Client: The target is excisionase from Pseudomonadota: MGNASQWVLIKRFAEITGYSENAVRHKVKGGVWVEGRVWRKAPDGRIFVNVAEFERWVESEPHAAAF

The starting nanobody, numbered sequentially, is: QVQLVESGGGLVQPGGSLRLSCVASGFTDKDIVYILWGWFRQAPGKEREGLSRIRTGLSVSTSYSDSVKGRFTISRDNAKNTVYLQMNSLKPEDTAVYYCARLELSSDAPDPKLYWGQGTQVTVSS

Predicted starting complex, target first:
Amino acid sequence: MGNASQWVLIKRFAEITGYSENAVRHKVKGGVWVEGRVWRKAPDGRIFVNVAEFERWVESEPHAAAF
Amino acid sequence: QVQLVESGGGLVQPGGSLRLSCVASGFTDKDIVYILWGWFRQAPGKEREGLSRIRTGLSVSTSYSDSVKGRFTISRDNAKNTVYLQMNSLKPEDTAVYYCARLELSSDAPDPKLYWGQGTQVTVSS
């Protein structure tokens, strides 16, 4: 399994991207990111974000229609 | 407002080389969390063809279409907000208008935004 699909906690995701933690929480709550693909809630209640799936979302239609 | 300007096109003989540049200007001072650059071309009567892309930020990744792999190289100068396309071993079938594109996500934006340049003509002819 490649580490490019790594799941990270919201705090870590914010650190590596430059988002604030609140901005990440808004994306999660807003429904723009697909639950179970871009983010998920672990059995302990913590929220993880998948870095590779975030990048795929940025590059997805309609954002990158020509790419 | 972001603008992309391509340069470096022109007339070249088969087997020759050109280096295209694409300069991005008009940025806000907002934090950018994602950048993907791309080079494309379109010949008369043909669909626009993706040639190369470079993702920067979280990780750096490059890719090339089979039609240009081994001959073209994409690169970036972060300090100049510029992406390049080095084109070697040019063929008549490379004749086209070449475009750069930039897909960008700001930290305060709901969705990514796609910007296009106006294009630069490349002609490969004897």

Consultant: Every structure and outcome here is a computed prediction, and none is measured.

Client: Compared with the starting design, does S107E improve binding?

Consultant: No, predicted binding is on a par, so the start remains the parent. In CDR3, serine rests against target Y19. Glutamate keeps that contact, reaches target A23 and hydrogen-bonds to S20, but the cost of dehydrating its charge may cancel the gain.

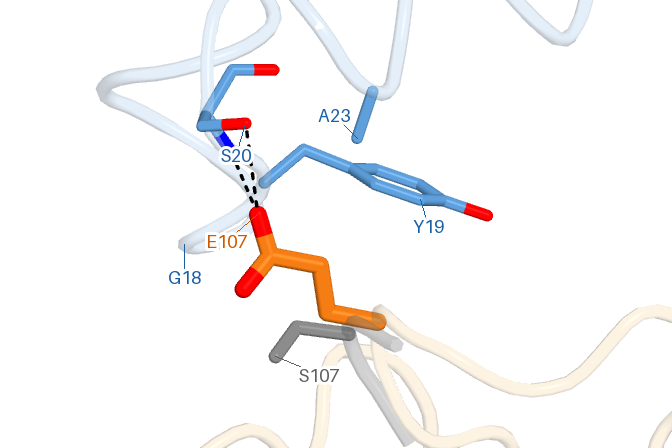
S107E beside target G18, Y19, S20 and A23, with the old side chain gray, the new one orange and the target blue. Throughout, dashed lines are the polar contacts of just the one model drawn; the description keeps to bonds found in a majority of the models.

Client: What is your verdict on Y34K with S107T?

Consultant: Very unfavourable; predicted binding drops sharply. Y34 in CDR1 lies against target E55, V58 and E59 and hydrogen-bonds to E59, while S107 meets target Y19. The variant cannot be placed reliably. Losing the aromatic ring is a plausible cause, though neither mutation is tested alone.

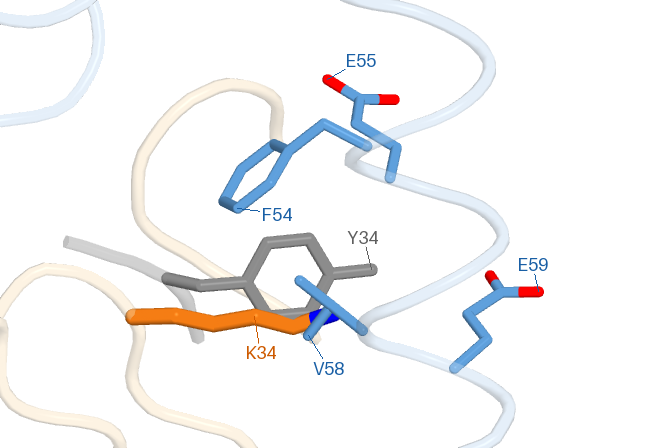
Y34K beside target F54, E55, V58 and E59.

Client: Would an R53I variant lose its grip?

Consultant: No, its modelled grip stays about the same. R53 in CDR2 forms a salt bridge with target E59 and touches F67. Isoleucine keeps only the latter contact, and binder R55 lets go of target E55. New contacts, from V33 to target F54 and D111 to target H63, may compensate.

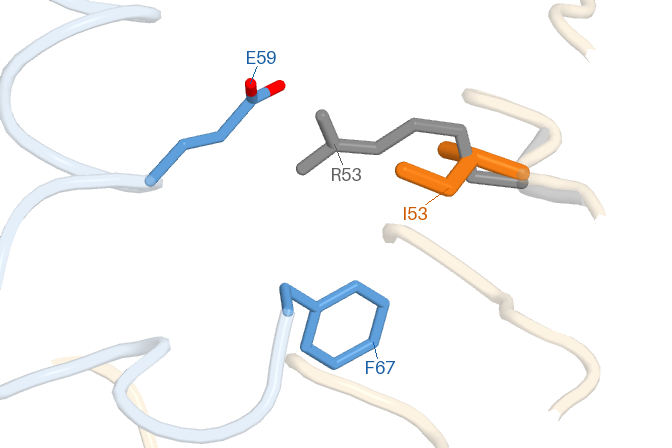
R53I beside target E59 and F67.

Client: Does V33I with L105Y improve on the parent?

Consultant: No, predicted binding declines. In CDR1, position 33 keeps target T17 and Y19 but trades G18 for F54. In CDR3, tyrosine retains leucine's contacts with target F54 and W57, adds V58 and hydrogen-bonds to Y19 and K27. These richer contacts don't explain the decline.

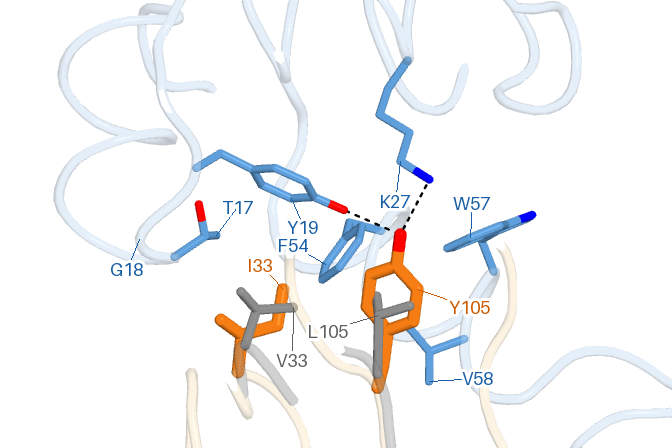
L105Y and V33I among target T17, Y19, K27, F54 and W57.

Client: How do you judge R53V, L105Q and D111S together?

Consultant: Unfavourable; computed binding goes down. V53 keeps target F67 without the bridge to E59, and CDR3 position 111 remains peripheral. Binder R55 loses target E55, and L58 loses target F54. Q105 still meets target F54 and W57, though a polar amide may suit those rings less than leucine does.

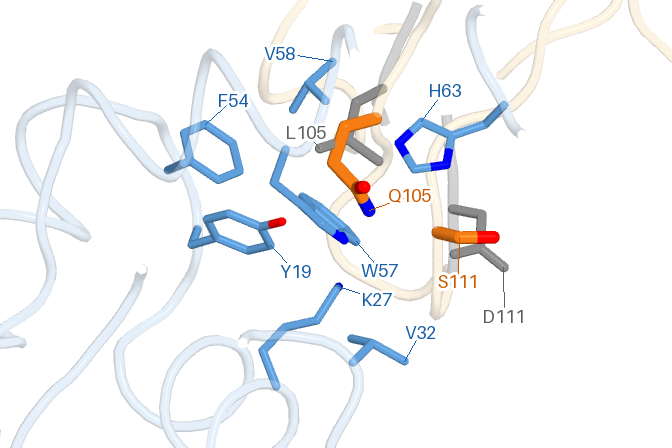
L105Q and D111S near target K27, V32, F54 and W57.

Client: Would V33M loosen the hold on the target?

Consultant: Yes, the hold is expected to loosen. Valine fits against target T17, G18 and Y19, whereas methionine yields no dependable bound structure. Perhaps this spot has little room for a longer side chain.

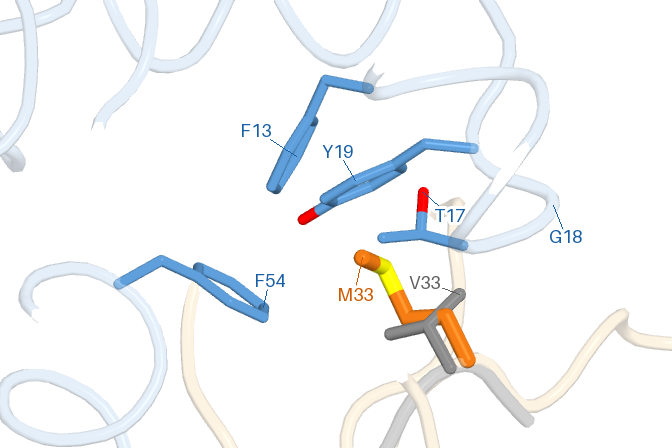
V33M beside target T17, G18, Y19 and F54.

Client: Does R55K bind better than the parent?

Consultant: No, the prediction is about level. R55 in CDR2 bridges to both E55 and E59 on a target helix. Lysine keeps only the bridge to E55, suggesting that one is enough here.

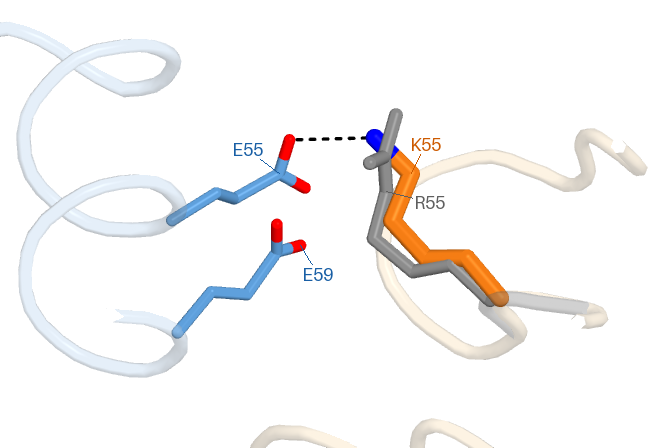
R55K beside target E55 and E59.

Client: And your verdict on R53K?

Consultant: Neutral; predicted binding is flat. Lysine stays against target F67 but gives up the salt bridge to E59. As with isoleucine, that bridge appears dispensable.

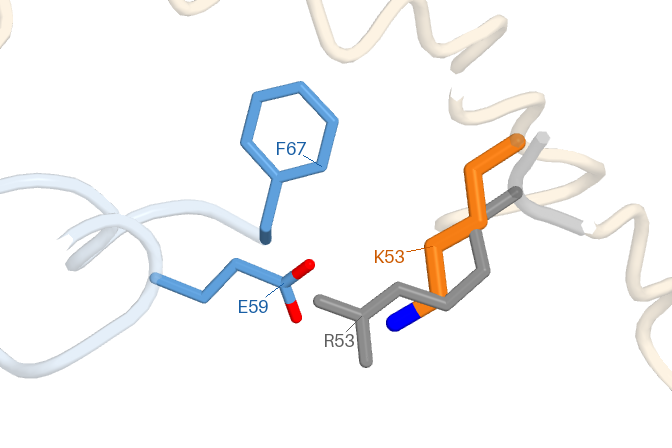
R53K beside target E59 and F67.

Client: Would combining D31N, R55K and S107E cost any grip?

Consultant: No, the expected grip is much the same. CDR1 position 31 loses a faint contact with target G18, and K55 bridges only to target E55. E107 again adds target S20 and A23, while binder L58 slips from target T17, F54 and E55. Gains and losses may balance.

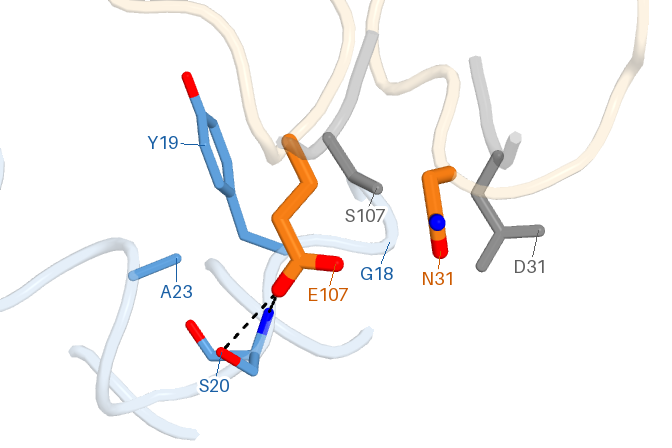
S107E and D31N near target G18, Y19, S20 and A23.

Client: Is binding improved by Y34D, R53H and L114V?

Consultant: No, it is predicted to fall steeply, and no reliable complex emerges. In the parent, Y34 and R53 engage target E59, and CDR3's L114 touches target F67. Aspartate could be repelled by the acidic helix, but the other mutations may contribute.

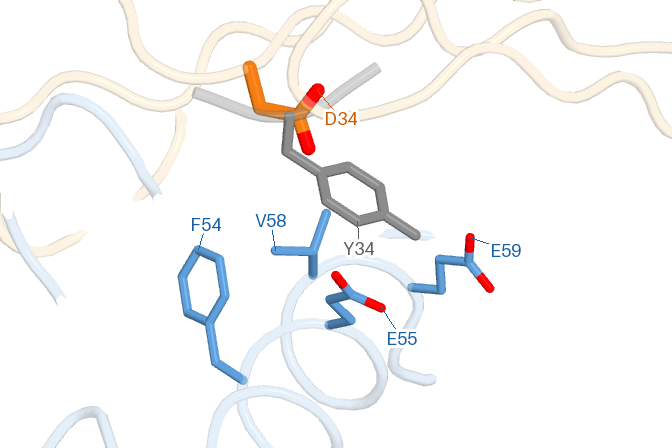
Y34D beside target F54, E55, V58 and E59.

Client: How would you rate S107E, P110D and D111Y?

Consultant: Favourable; predicted binding goes up, and this variant becomes the parent. E107 adds target A23 and a hydrogen bond to the S20 backbone. D110 keeps proline's backbone hydrogen bond to target K27, adding a salt bridge to it and contact with V32. Where D111 only grazes the surface, tyrosine lies against target V32, E61 and H63, although binder L103 loses target V58. Since S107E alone is neutral, the gain probably involves the new charge pair, the ring, or both.

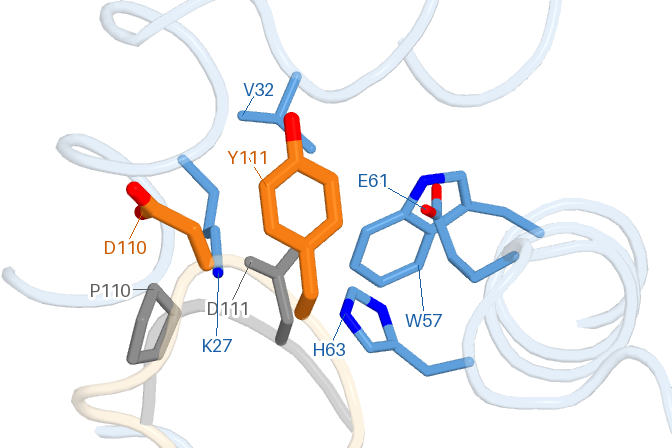
D111Y and P110D among target K27, V32, W57, E61 and H63.

Client: Would adding I35L and A109W weaken the grip?

Consultant: No, the modelled grip tightens, and both mutations join the parent. Neither residue at CDR1 position 35 steadily touches the target, and W109 in CDR3 simply keeps alanine's backbone hydrogen bond to target K27. Elsewhere, L103 gains target V58 and E59, and Y111 gains target W57, while D110 loses its salt bridge. The benefit may be indirect and can't be assigned to either mutation.

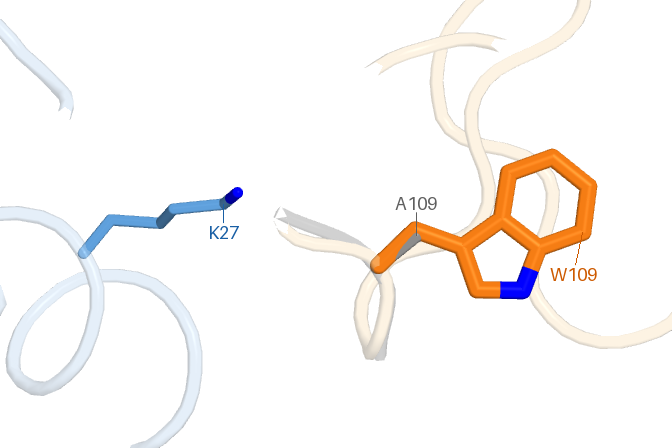
A109W beside target K27.

Client: Against this parent, do Y34I, D110N and L114Y improve binding?

Consultant: No, computed binding is far weaker. The parent's Y34 spans target F54, E55, V58 and E59, with D110 at target K27 and L114 at target F67. The variant has no trustworthy placement. Replacing Y34 is again a suspect, as isoleucine lacks both its ring and its hydroxyl.

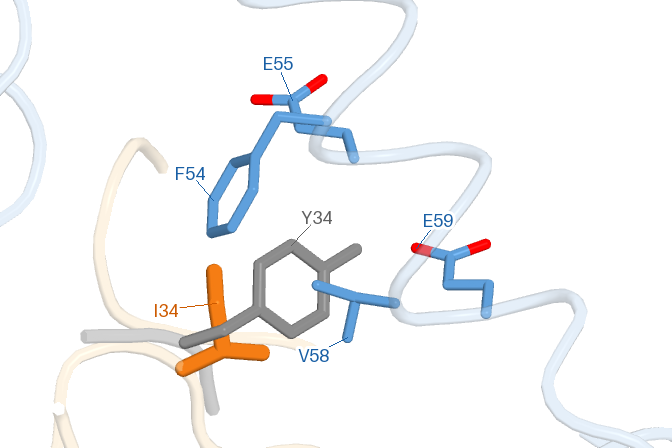
Y34I beside target F54, E55, V58 and E59.

Client: What is the verdict on R55K with E107P?

Consultant: Unfavourable; predicted binding falls. K55 preserves the bridge to target E55, but P107 only brushes target Y19 and A23 and loses the hydrogen bond to S20. Binder L105 also leaves target W57. Given the earlier neutral R55K, proline is the likelier cause, perhaps by constraining the loop.

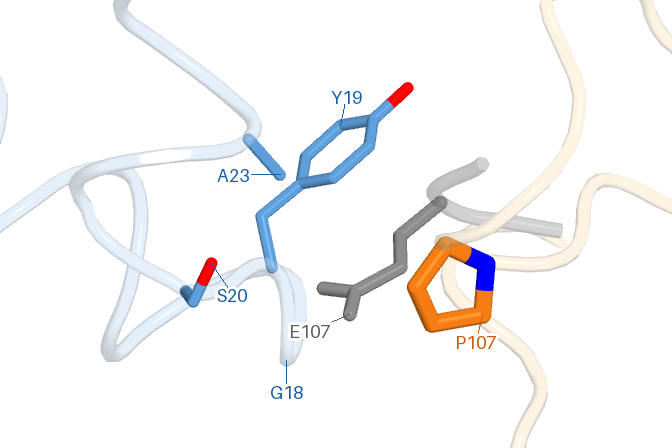
E107P beside target G18, Y19, S20 and A23.

Client: Would a P112V variant lose its hold?

Consultant: Yes, its predicted hold loosens greatly. This CDR3 proline nestles against target W57, V58 and H63. Valine shifts to target E61, H63 and A64, while binder L103 loses target V58 and E59, and L36 also loses that glutamate. Proline's ring probably shapes the loop to fit the hydrophobic patch.

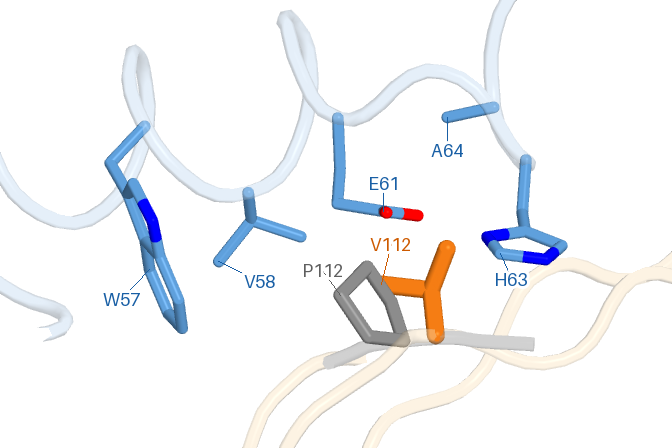
P112V beside target W57, V58, E61, H63 and A64.

Client: Do Y34N, E107I and P112Q together beat the parent?

Consultant: No, expected binding declines severely, with no convincing bound arrangement. The variant gives up the tyrosine and proline that meet target V58, plus the glutamate that bonds to target S20. Their separate effects can't be untangled.

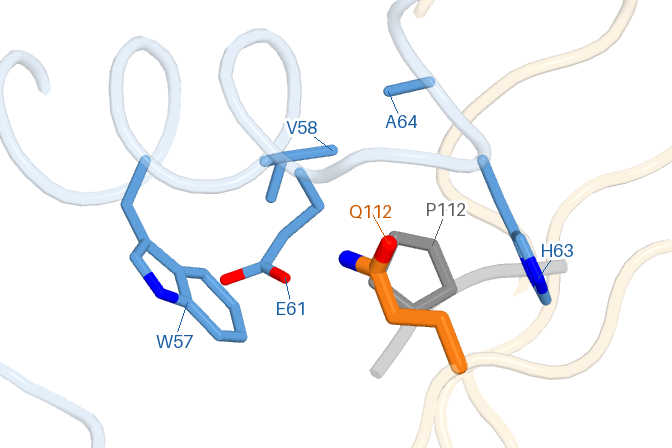
P112Q beside target W57, V58, E61, H63 and A64.

Client: How do you judge L58P?

Consultant: Favourable; predicted binding rises, making this the parent. In CDR2, leucine touches target I16, T17 and E55, and proline trades I16 for F54. Binder S59 gains a backbone hydrogen bond to target E55, and R55 regains its bridge to target E59, although L36, L103 and L105 shed some packing. Proline may steady CDR2 against the acidic helix.

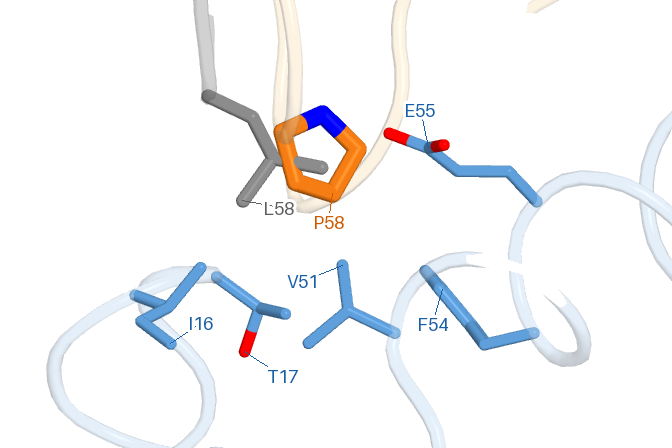
L58P beside target I16, T17, V51, F54 and E55.

Client: Would R55K, L103R and E107A loosen the grip?

Consultant: Yes, the computed grip is far looser, so the parent stays. K55 keeps both salt bridges, while A107 keeps target Y19 but loses the hydrogen bonds to S20. In CDR3, R103 retains target V58 but exchanges A64 and F67 for E59 and a hydrogen bond to the E61 backbone. Placing a charge in this nonpolar site may be costly, though no variant isolates it.

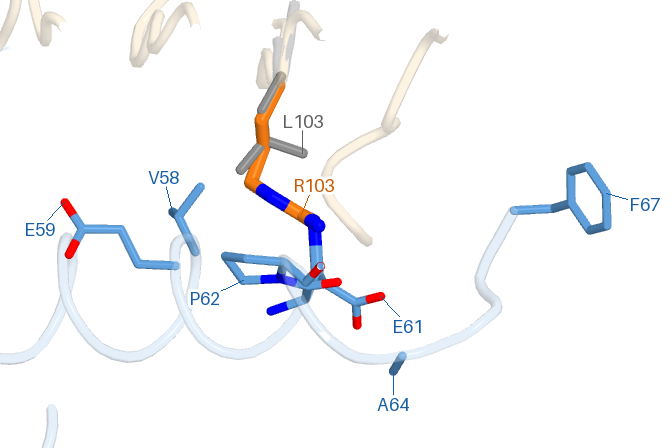
L103R beside target V58, E59, E61, A64 and F67.

Client: Which design is best overall?

Consultant: The one carrying I35L, L58P, S107E, A109W, P110D and D111Y, which has a confidently modelled interface and is predicted to bind far better than the start.

Its sequence is: QVQLVESGGGLVQPGGSLRLSCVASGFTDKDIVYLLWGWFRQAPGKEREGLSRIRTGPSVSTSYSDSVKGRFTISRDNAKNTVYLQMNSLKPEDTAVYYCARLELSEDWDYPKLYWGQGTQVTVSS

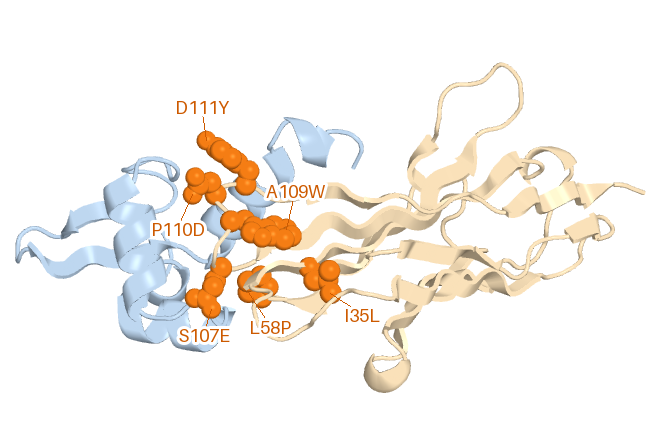
The final complex, with the target pale blue, the binder pale orange and the mutated side chains as orange spheres.

Client: What does this target want from a binder?

Consultant: The predictions favour nonpolar cover for target F54, W57, V58 and F67, with polar partners around it. The binder supplies that cover through aromatic Y34, leucines at 103 and 105, and proline at 112, while framework F40 and W116 meet target A66. Single mutations support compact valine at 33 and prolines at 58 and 112.

Facing target E55 and E59, binder position 55 accepts arginine or lysine, whereas 53 tolerates losing its charge. Acidic residues at 107 and 110, facing target S20 and K27, and tyrosine at 111 are favoured as a group, as is the pair L35 and W109.

The predictions discourage enlarging V33 or replacing P112 and, on the evidence of combined mutations, replacing Y34, making 103 or 105 polar, or putting proline at 107. Extra contacts alone do not ensure better predicted binding.